Engineer: The target is the secretion system C-terminal sorting domain-containing protein from Alistipes finegoldii: MAVKGPRSVMPPINAVLSPDGNTITLHSPENCDRAFVTISGNGTYLTEMVNFTDQTATLDVSDLDCGVYLITVEYENGTIYTGQIEFTE

The starting nanobody, numbered sequentially along its chain: QVQLQESGGGLVQAGGSLRLSCAASRSLSSGVITNWYRQPPGMQRELVATIGIQGFTNYADSVKGRFTISRDRARNTVYLQMNSLKPEDTGVYYCNALELDYDGPDADDYWGQGTQVTVSS

Backbone model:
Amino acid sequence: MAVKGPRSVMPPINAVLSPDGNTITLHSPENCDRAFVTISGNGTYLTEMVNFTDQTATLDVSDLDCGVYLITVEYENGTIYTGQIEFTE
Amino acid sequence: QVQLQESGGGLVQAGGSLRLSCAASRSLSSGVITNWYRQPPGMQRELVATIGIQGFTNYADSVKGRFTISRDRARNTVYLQMNSLKPEDTGVYYCNALELDYDGPDADDYWGQGTQVTVSS
Repeated sequence: MAVKGPRSVMPPINAVLSPDGNTITLHSPENCDRAFVTISGNGTYLTEMVNFTDQTATLDVSDLDCGVYLITVEYENGTIYTGQIEFTE
Repeated sequence: QVQLQESGGGLVQAGGSLRLSCAASRSLSSGVITNWYRQPPGMQRELVATIGIQGFTNYADSVKGRFTISRDRARNTVYLQMNSLKPEDTGVYYCNALELDYDGPDADDYWGQGTQVTVSS
């Protein structure tokens, strides 16, 4: 799901769930050192400022229950991406 | 369920300034993204400025250095300070807010009715 309204013309965020379901790897399309990440849904709201090394950052999601969540990635240059991510076990 | 009301538009000479306001009818959650769009005469609506959940900001290249978006959470209001205005900044300016829905995987999307900005040469 894409964010309605104004966004950069950049491609959607690439977020890859690890095989064990405990981490998400983010690939930044921007030349930014940090992003503010929110994951919300299923009665849960997780926020974290992540740091990119070689345009890659990881986020611990081991405490989230199975379900579909909205992920929002707000880069420090103000570019914002959102999408849905599903945790299936 | 949320009404957004823009104000502060009007007629201004080139080189002048205006400050637009976007007031929400209730407090929005901390998980809110607010945007300003504009629609020039006969053209498509285009993004002008964004302020994100953490408060990072982004601007269209055509307005960088001249426009500033800011947020006052206590007043439920987002502002667009527009300096060094040019005739090409003429258009209807719209406020847009995306509010996270913590119960589901969607955000709620709200739009104002718009405020006219006219910059004369």

Analyst: Every structure and binding outcome here is computed, and nothing has been measured.

Engineer: What happens with the nanobody mutations isoleucine 33 to phenylalanine, glutamine 54 to tyrosine, glycine 55 to glutamate and threonine 57 to tyrosine?

Analyst: Ile33 in CDR1 rests on target Ile80. In CDR2, Gln54 contacts target Phe36 and Met49, its backbone and Gly55's hydrogen-bond to target Glu74, and Thr57 grazes target Asn77 and Gly78. The mutant is predicted to bind far more weakly, with no reliable placement. Crowding or repulsion near Glu74 is plausible, but no single mutation can be blamed.

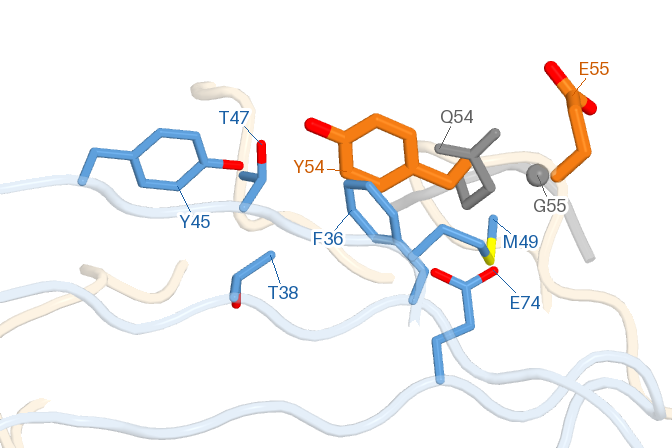
Glutamine 54 to tyrosine and glycine 55 to glutamate, overlaid on the earlier pose near Phe36, Met49 and Glu74, with old side chains gray, new ones orange and target residues blue. Here and below, any dashes link polar atoms that lie close in one sampled model; the text goes by what most predictions agree on, which may be fewer bonds.

Engineer: How about glycine 52 to aspartate, threonine 57 to aspartate, tyrosine 102 to threonine and glycine 104 to valine?

Analyst: Gly52 skims target Glu74 and Ile80, and Thr57 is peripheral. In CDR3, Tyr102 pairs backbones with target Gly41 and Gly43 and leans on target Tyr45, while Gly104 brushes target Ser40 to Asn42. Predicted binding is much weaker, and the pose is uncertain. Aspartate beside Glu74 may be one cause.

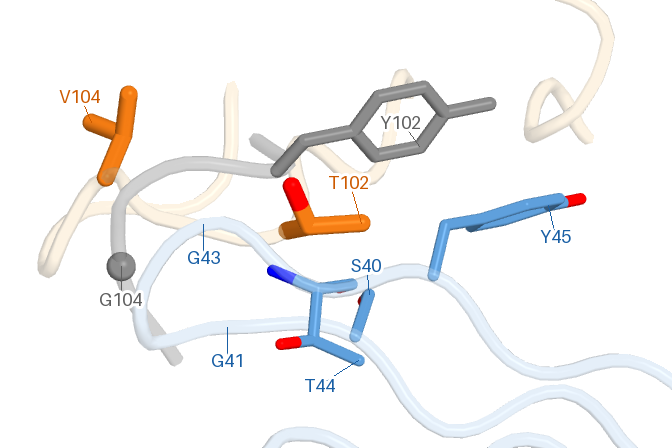
Tyrosine 102 to threonine and glycine 104 to valine, overlaid on the earlier pose near target Gly41, Gly43 and Tyr45.

Engineer: And isoleucine 33 to tyrosine, isoleucine 53 to alanine, aspartate 106 to tryptophan and alanine 107 to serine?

Analyst: Ile33 and Ile53 cover target Ile80 and Phe36, respectively. Asp106 hydrogen-bonds to target Gln84, and Ala107 just reaches target Leu70. This mutant is predicted to bind far more weakly and finds no dependable pose. Disturbing both isoleucine contacts could contribute.

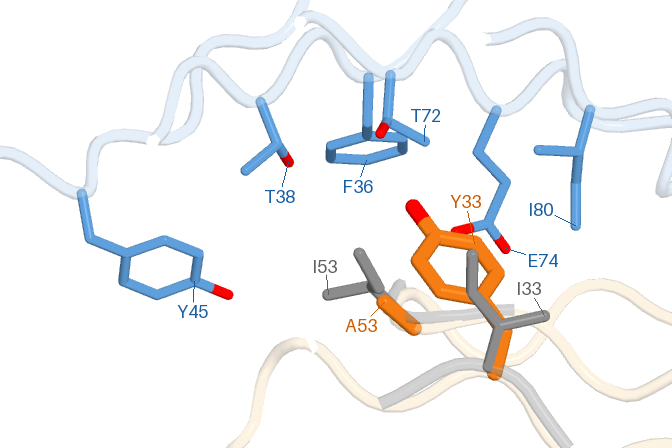
Isoleucine 33 to tyrosine and isoleucine 53 to alanine, with target Phe36, Glu74 and Ile80.

Engineer: What does proline 105 to threonine do?

Analyst: Pro105 lies against target Val68 and Tyr69, its backbone bonded to target Gln84. The mutant is predicted to bind more weakly. Threonine keeps only Val68, and Asp106 also loses Gln84, despite new contacts from nanobody Leu98 and Trp111. Proline's ring probably both fills this surface and shapes the loop.

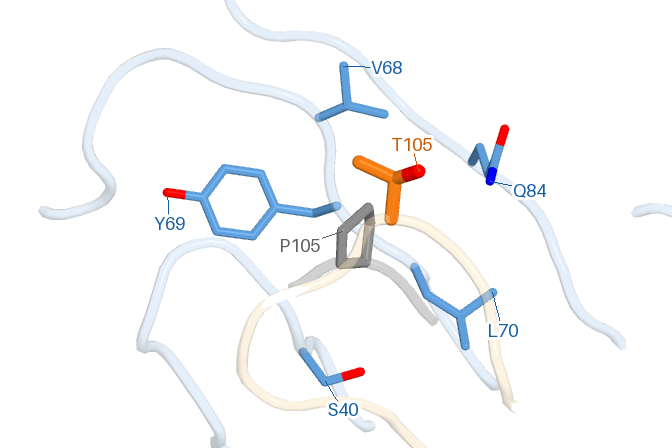
Proline 105 to threonine, with target Val68, Tyr69 and Gln84.

Engineer: What about glycine 104 to threonine alone?

Analyst: Gly104 only brushes target Ser40 to Asn42. With threonine, the nanobody is predicted to bind more tightly, so this becomes the template. Thr104 touches little itself, but Tyr102 gains a hydrogen bond to the target Gly43 backbone and contact with target Thr44. Replacing flexible glycine may steady CDR3.

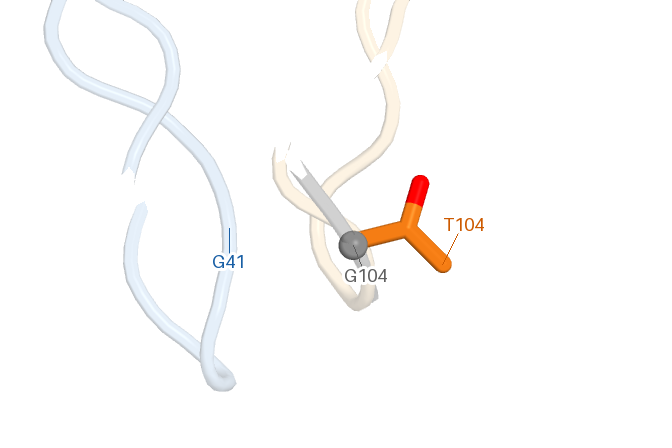
Glycine 104 to threonine, beside target Gly41.

Engineer: And glycine 55 to alanine?

Analyst: Gly55's backbone bonds to target Glu74. Predicted binding is about the same, and the template stays. Alanine loses that bond, which suggests it is dispensable while its neighbours hold Glu74.

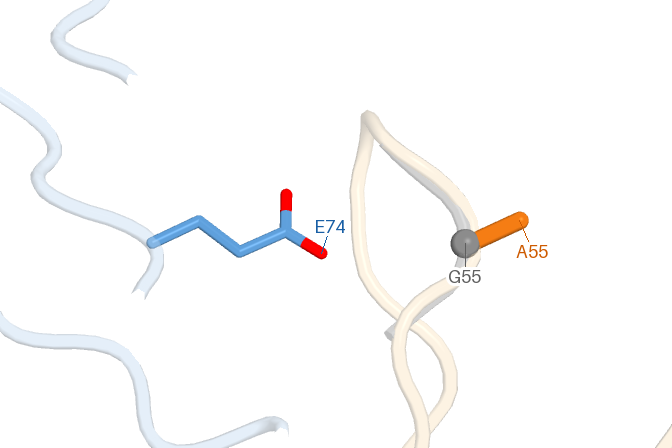
Glycine 55 to alanine near target Glu74, with the old binder overlaid on the new pose.

Engineer: What about serine 30 to arginine?

Analyst: Ser30 in CDR1 grazes target Tyr45. The mutant is predicted to bind about as tightly as the template. Arginine finds no stable partner, and Tyr102 loses its newly gained contacts, so those alone may not explain Thr104's benefit.

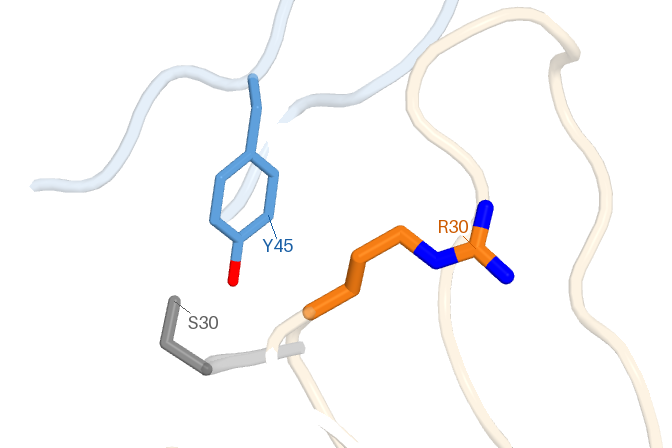
Serine 30 to arginine, near target Tyr45.

Engineer: Suppose we combine serine 30 to aspartate, threonine 34 to methionine, glutamine 54 to alanine and alanine 107 to isoleucine?

Analyst: Ser30 and Ala107 make glancing contacts, Thr34 has no lasting one, and Gln54 touches target Phe36, Met49 and Glu74. The combination is predicted to bind more tightly, and all four mutations enter the template. Ile107 now packs against target Leu70, and framework Trp111 reaches target Gly5. Ala54 keeps Phe36 and the Glu74 bond but drops Met49, while Asp30 and Met34 add no firm contact. Hydrogen bonds from Gly31 to target Tyr45 and from Tyr102's side chain to target Gly43 disappear. Better hydrophobic cover of Leu70 is a plausible reason, though no mutation is isolated.

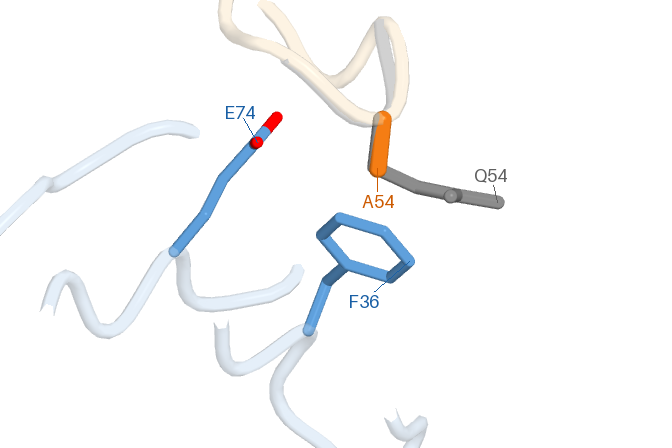
Glutamine 54 to alanine near target Phe36 and Glu74, with the old binder overlaid on the new pose.

Engineer: Does aspartate 101 to asparagine matter?

Analyst: Asp101 in CDR3 skims target Ser40 and Gly41. Predicted binding is essentially unchanged, so the template stands. Asparagine touches just as lightly, and the charge seems unimportant.

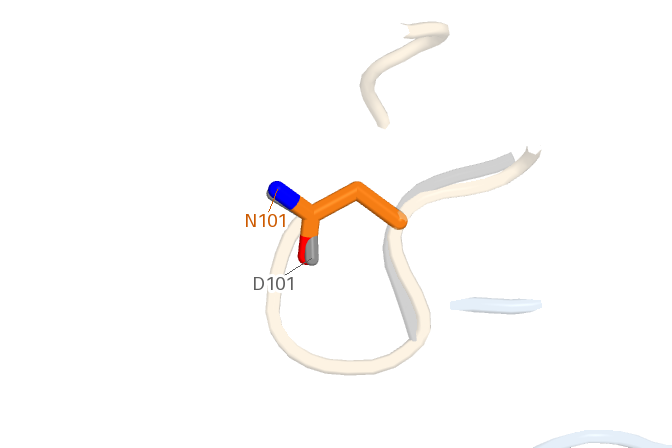
Aspartate 101 to asparagine, with no target residue close enough to draw.

Engineer: And threonine 57 to isoleucine?

Analyst: Thr57 grazes target Asn77 and Gly78. The mutant is predicted to bind comparably and is not kept. Isoleucine gets no closer, apparently finding nothing to bury itself against.

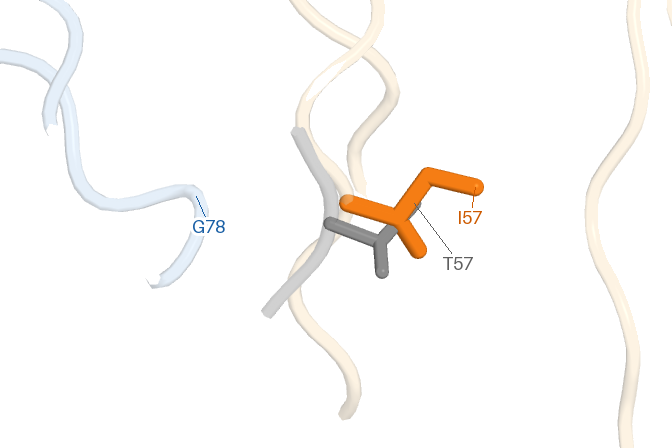
Threonine 57 to isoleucine, beside target Gly78.

Engineer: What about proline 105 to glycine?

Analyst: In this template, Pro105 covers target Val68, Tyr69 and Leu70 and bonds to target Gln84. With glycine, the nanobody is predicted to bind more weakly. Only faint contacts remain there, while Leu100 loses target Thr38 and Trp111 loses target Gly5. As with threonine, the ring's packing and rigidity both seem to be missed.

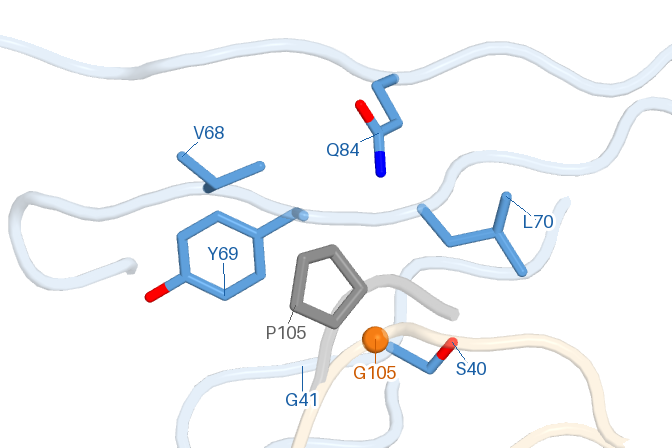
Proline 105 to glycine, with target Val68, Tyr69, Leu70 and Gln84.

Engineer: Take glycine 52 to phenylalanine, leucine 98 to phenylalanine, leucine 100 to aspartate and tyrosine 102 to arginine together.

Analyst: Gly52 sits near target Glu74 and Ile80. Leu98 meets target Met10, Leu100 meets target Thr38 and Thr72, and Tyr102 runs along target Gly41 to Tyr45. The mutant is predicted to bind much more weakly, with no trustworthy pose. Bulk at 52 and a buried charge at 100 are both suspects.

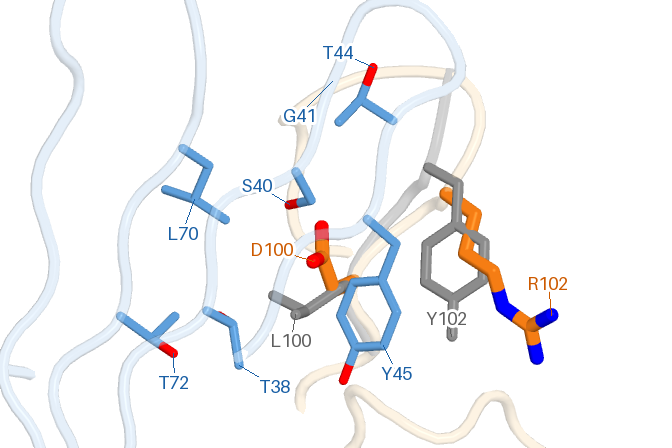
Leucine 100 to aspartate and tyrosine 102 to arginine, overlaid on the earlier pose near target Thr38, Tyr45 and Thr72.

Engineer: How about threonine 57 to histidine, asparagine 96 to tyrosine, tyrosine 102 to histidine and aspartate 109 to tryptophan?

Analyst: Thr57 is peripheral, Asn96 brushes target Ser8, and Asp109 brushes target Arg7 and Ser8. Tyr102 pairs backbones with target Gly41, Gly43 and Thr44. Weaker binding is predicted. Tyr96 bonds to the target Pro6 backbone and Trp109 meets target Gly5, but His102, still on target Tyr45, pairs only with Thr44. His57 adds nothing, and Asn58 loses its bond to target Asn77. The lost hydrogen bonds may outweigh the gains.

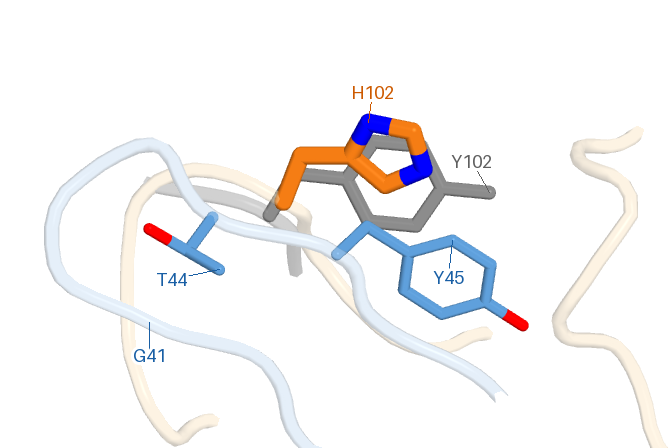
Tyrosine 102 to histidine, with target Gly41, Thr44 and Tyr45.

Engineer: What does glycine 52 to lysine do by itself?

Analyst: Gly52 lightly touches target Glu74 and Ile80. This mutant is predicted to bind far more weakly. Lysine contacts both and bonds to the backbones of target Tyr75 and Gly78, and CDR1 gains contacts with target Tyr45. However, Gly55 and Phe56 lose their Glu74 bonds, and Phe56 leaves target Met49. A side chain here probably displaces CDR2, which fits the aspartate and phenylalanine mutants too.

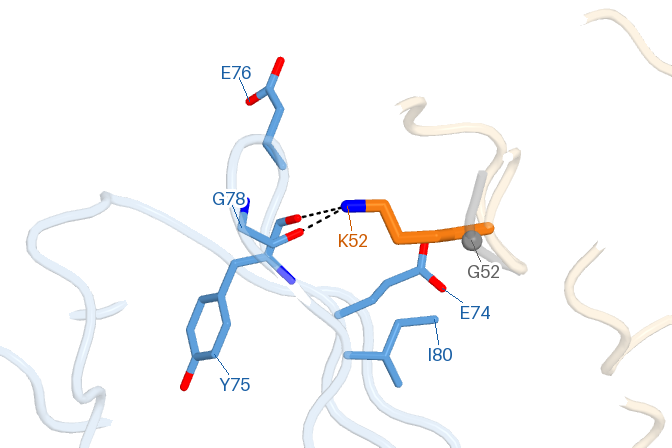
Glycine 52 to lysine, with target Glu74, Tyr75, Gly78 and Ile80.

Engineer: And phenylalanine 56 to arginine?

Analyst: Phe56 spreads over target Met49, Glu74, Tyr75 and Glu76, with a backbone bond to Glu74. Arginine is predicted to make the nanobody bind more weakly. It adds a hydrogen bond to the Glu74 backbone but gives up Met49 and Tyr75, and Leu100 loses target Thr38. Despite the nearby glutamates, aromatic packing seems worth more than positive charge.

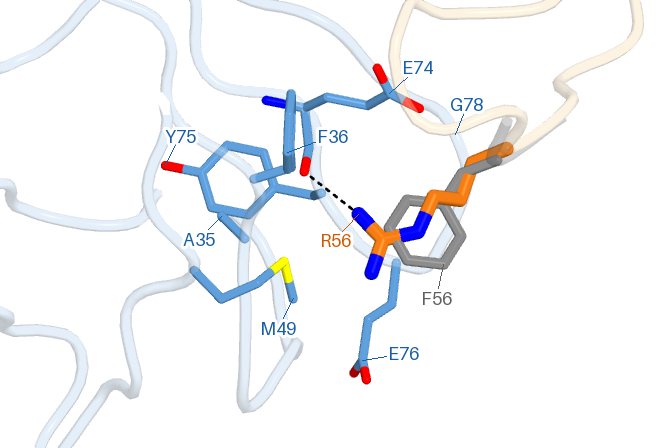
Phenylalanine 56 to arginine, with target Met49, Glu74, Tyr75 and Glu76.

Engineer: What about threonine 57 to serine?

Analyst: Thr57 just reaches target Asn77 and Gly78. Predicted binding hardly moves, and the template stays. Serine touches equally lightly, so this position seems tolerant. Leu100 again loses target Thr38, here without evident cost.

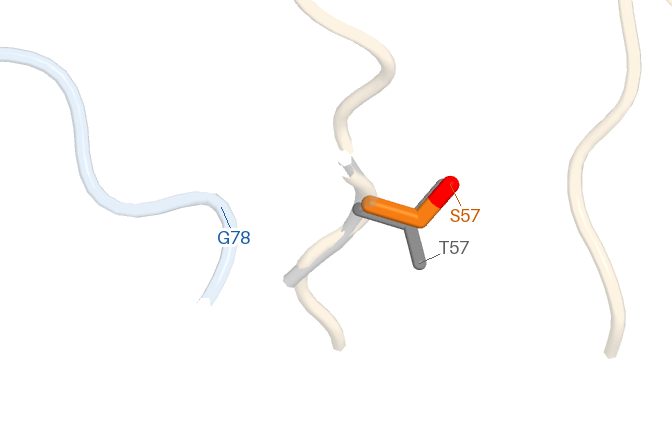
Threonine 57 to serine, beside target Gly78.

Engineer: And leucine 28 to phenylalanine, aspartate 30 to asparagine, tyrosine 102 to arginine and threonine 104 to isoleucine?

Analyst: Leu28 has no stable contact, Asp30 grazes target Tyr45, and Thr104 skims target Ser40 to Asn42. Tyr102 supplies backbone pairing and packing on Tyr45. The mutant is predicted to bind about as tightly as the template, which stays. Arg102 loses the Tyr45 packing but pairs with target Gly41 through Thr44, and Gly31 regains its Tyr45 bond. The other new residues touch little or nothing. Backbone pairing may matter more at 102 than the ring.

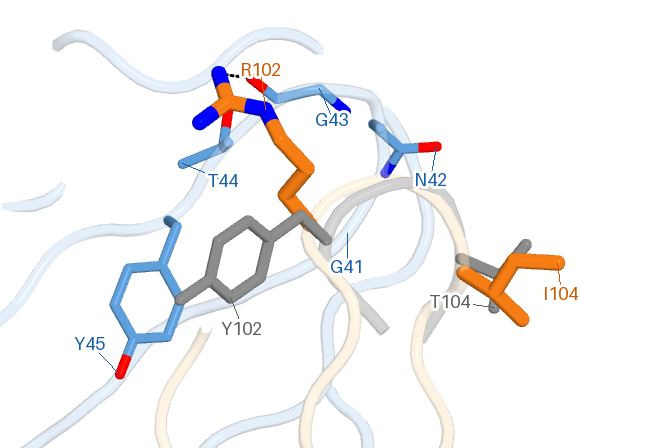
Tyrosine 102 to arginine and threonine 104 to isoleucine, with target Gly41 through Tyr45.

Engineer: Which design is best overall?

Analyst: The template carrying Asp30, Met34, Ala54, Thr104 and Ile107. It has a confidently modelled interface and is predicted to bind far more tightly than the starting nanobody: QVQLQESGGGLVQAGGSLRLSCAASRSLSDGVIMNWYRQPPGMQRELVATIGIAGFTNYADSVKGRFTISRDRARNTVYLQMNSLKPEDTGVYYCNALELDYDTPDIDDYWGQGTQVTVSS

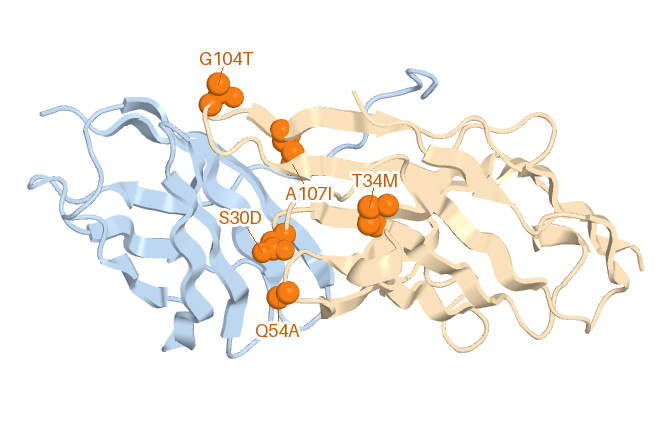
The whole final complex, target pale blue and binder pale orange, with side chains that differ from the start as orange spheres.

Engineer: So what does this target want from a binder?

Analyst: The predictions favor a CDR2 whose backbone grips target Glu74, with glycine at 52 and an aromatic ring at 56 reaching target Met49 and Tyr75. Nanobody Ile53 and Ala54 cover target Phe36, and Ile33 covers target Ile80.

In CDR3, they favor backbone pairing from positions 102 and 103 to the target's Gly41 to Thr44 stretch, threonine over glycine at 104, and proline at 105 against target Val68 to Leu70. Hydrophobic Leu98, Leu100 and Ile107 meet target Met10, Thr72 and Leu70, respectively, though none is tested alone. The framework adds contacts with the target's N-terminal segment.

Nanobody positions 30, 57 and 101 look tolerant. The predictions argue against a side chain at 52, replacing Pro105, and trading Phe56's ring for a charge, since new contacts help little when they cost established ones.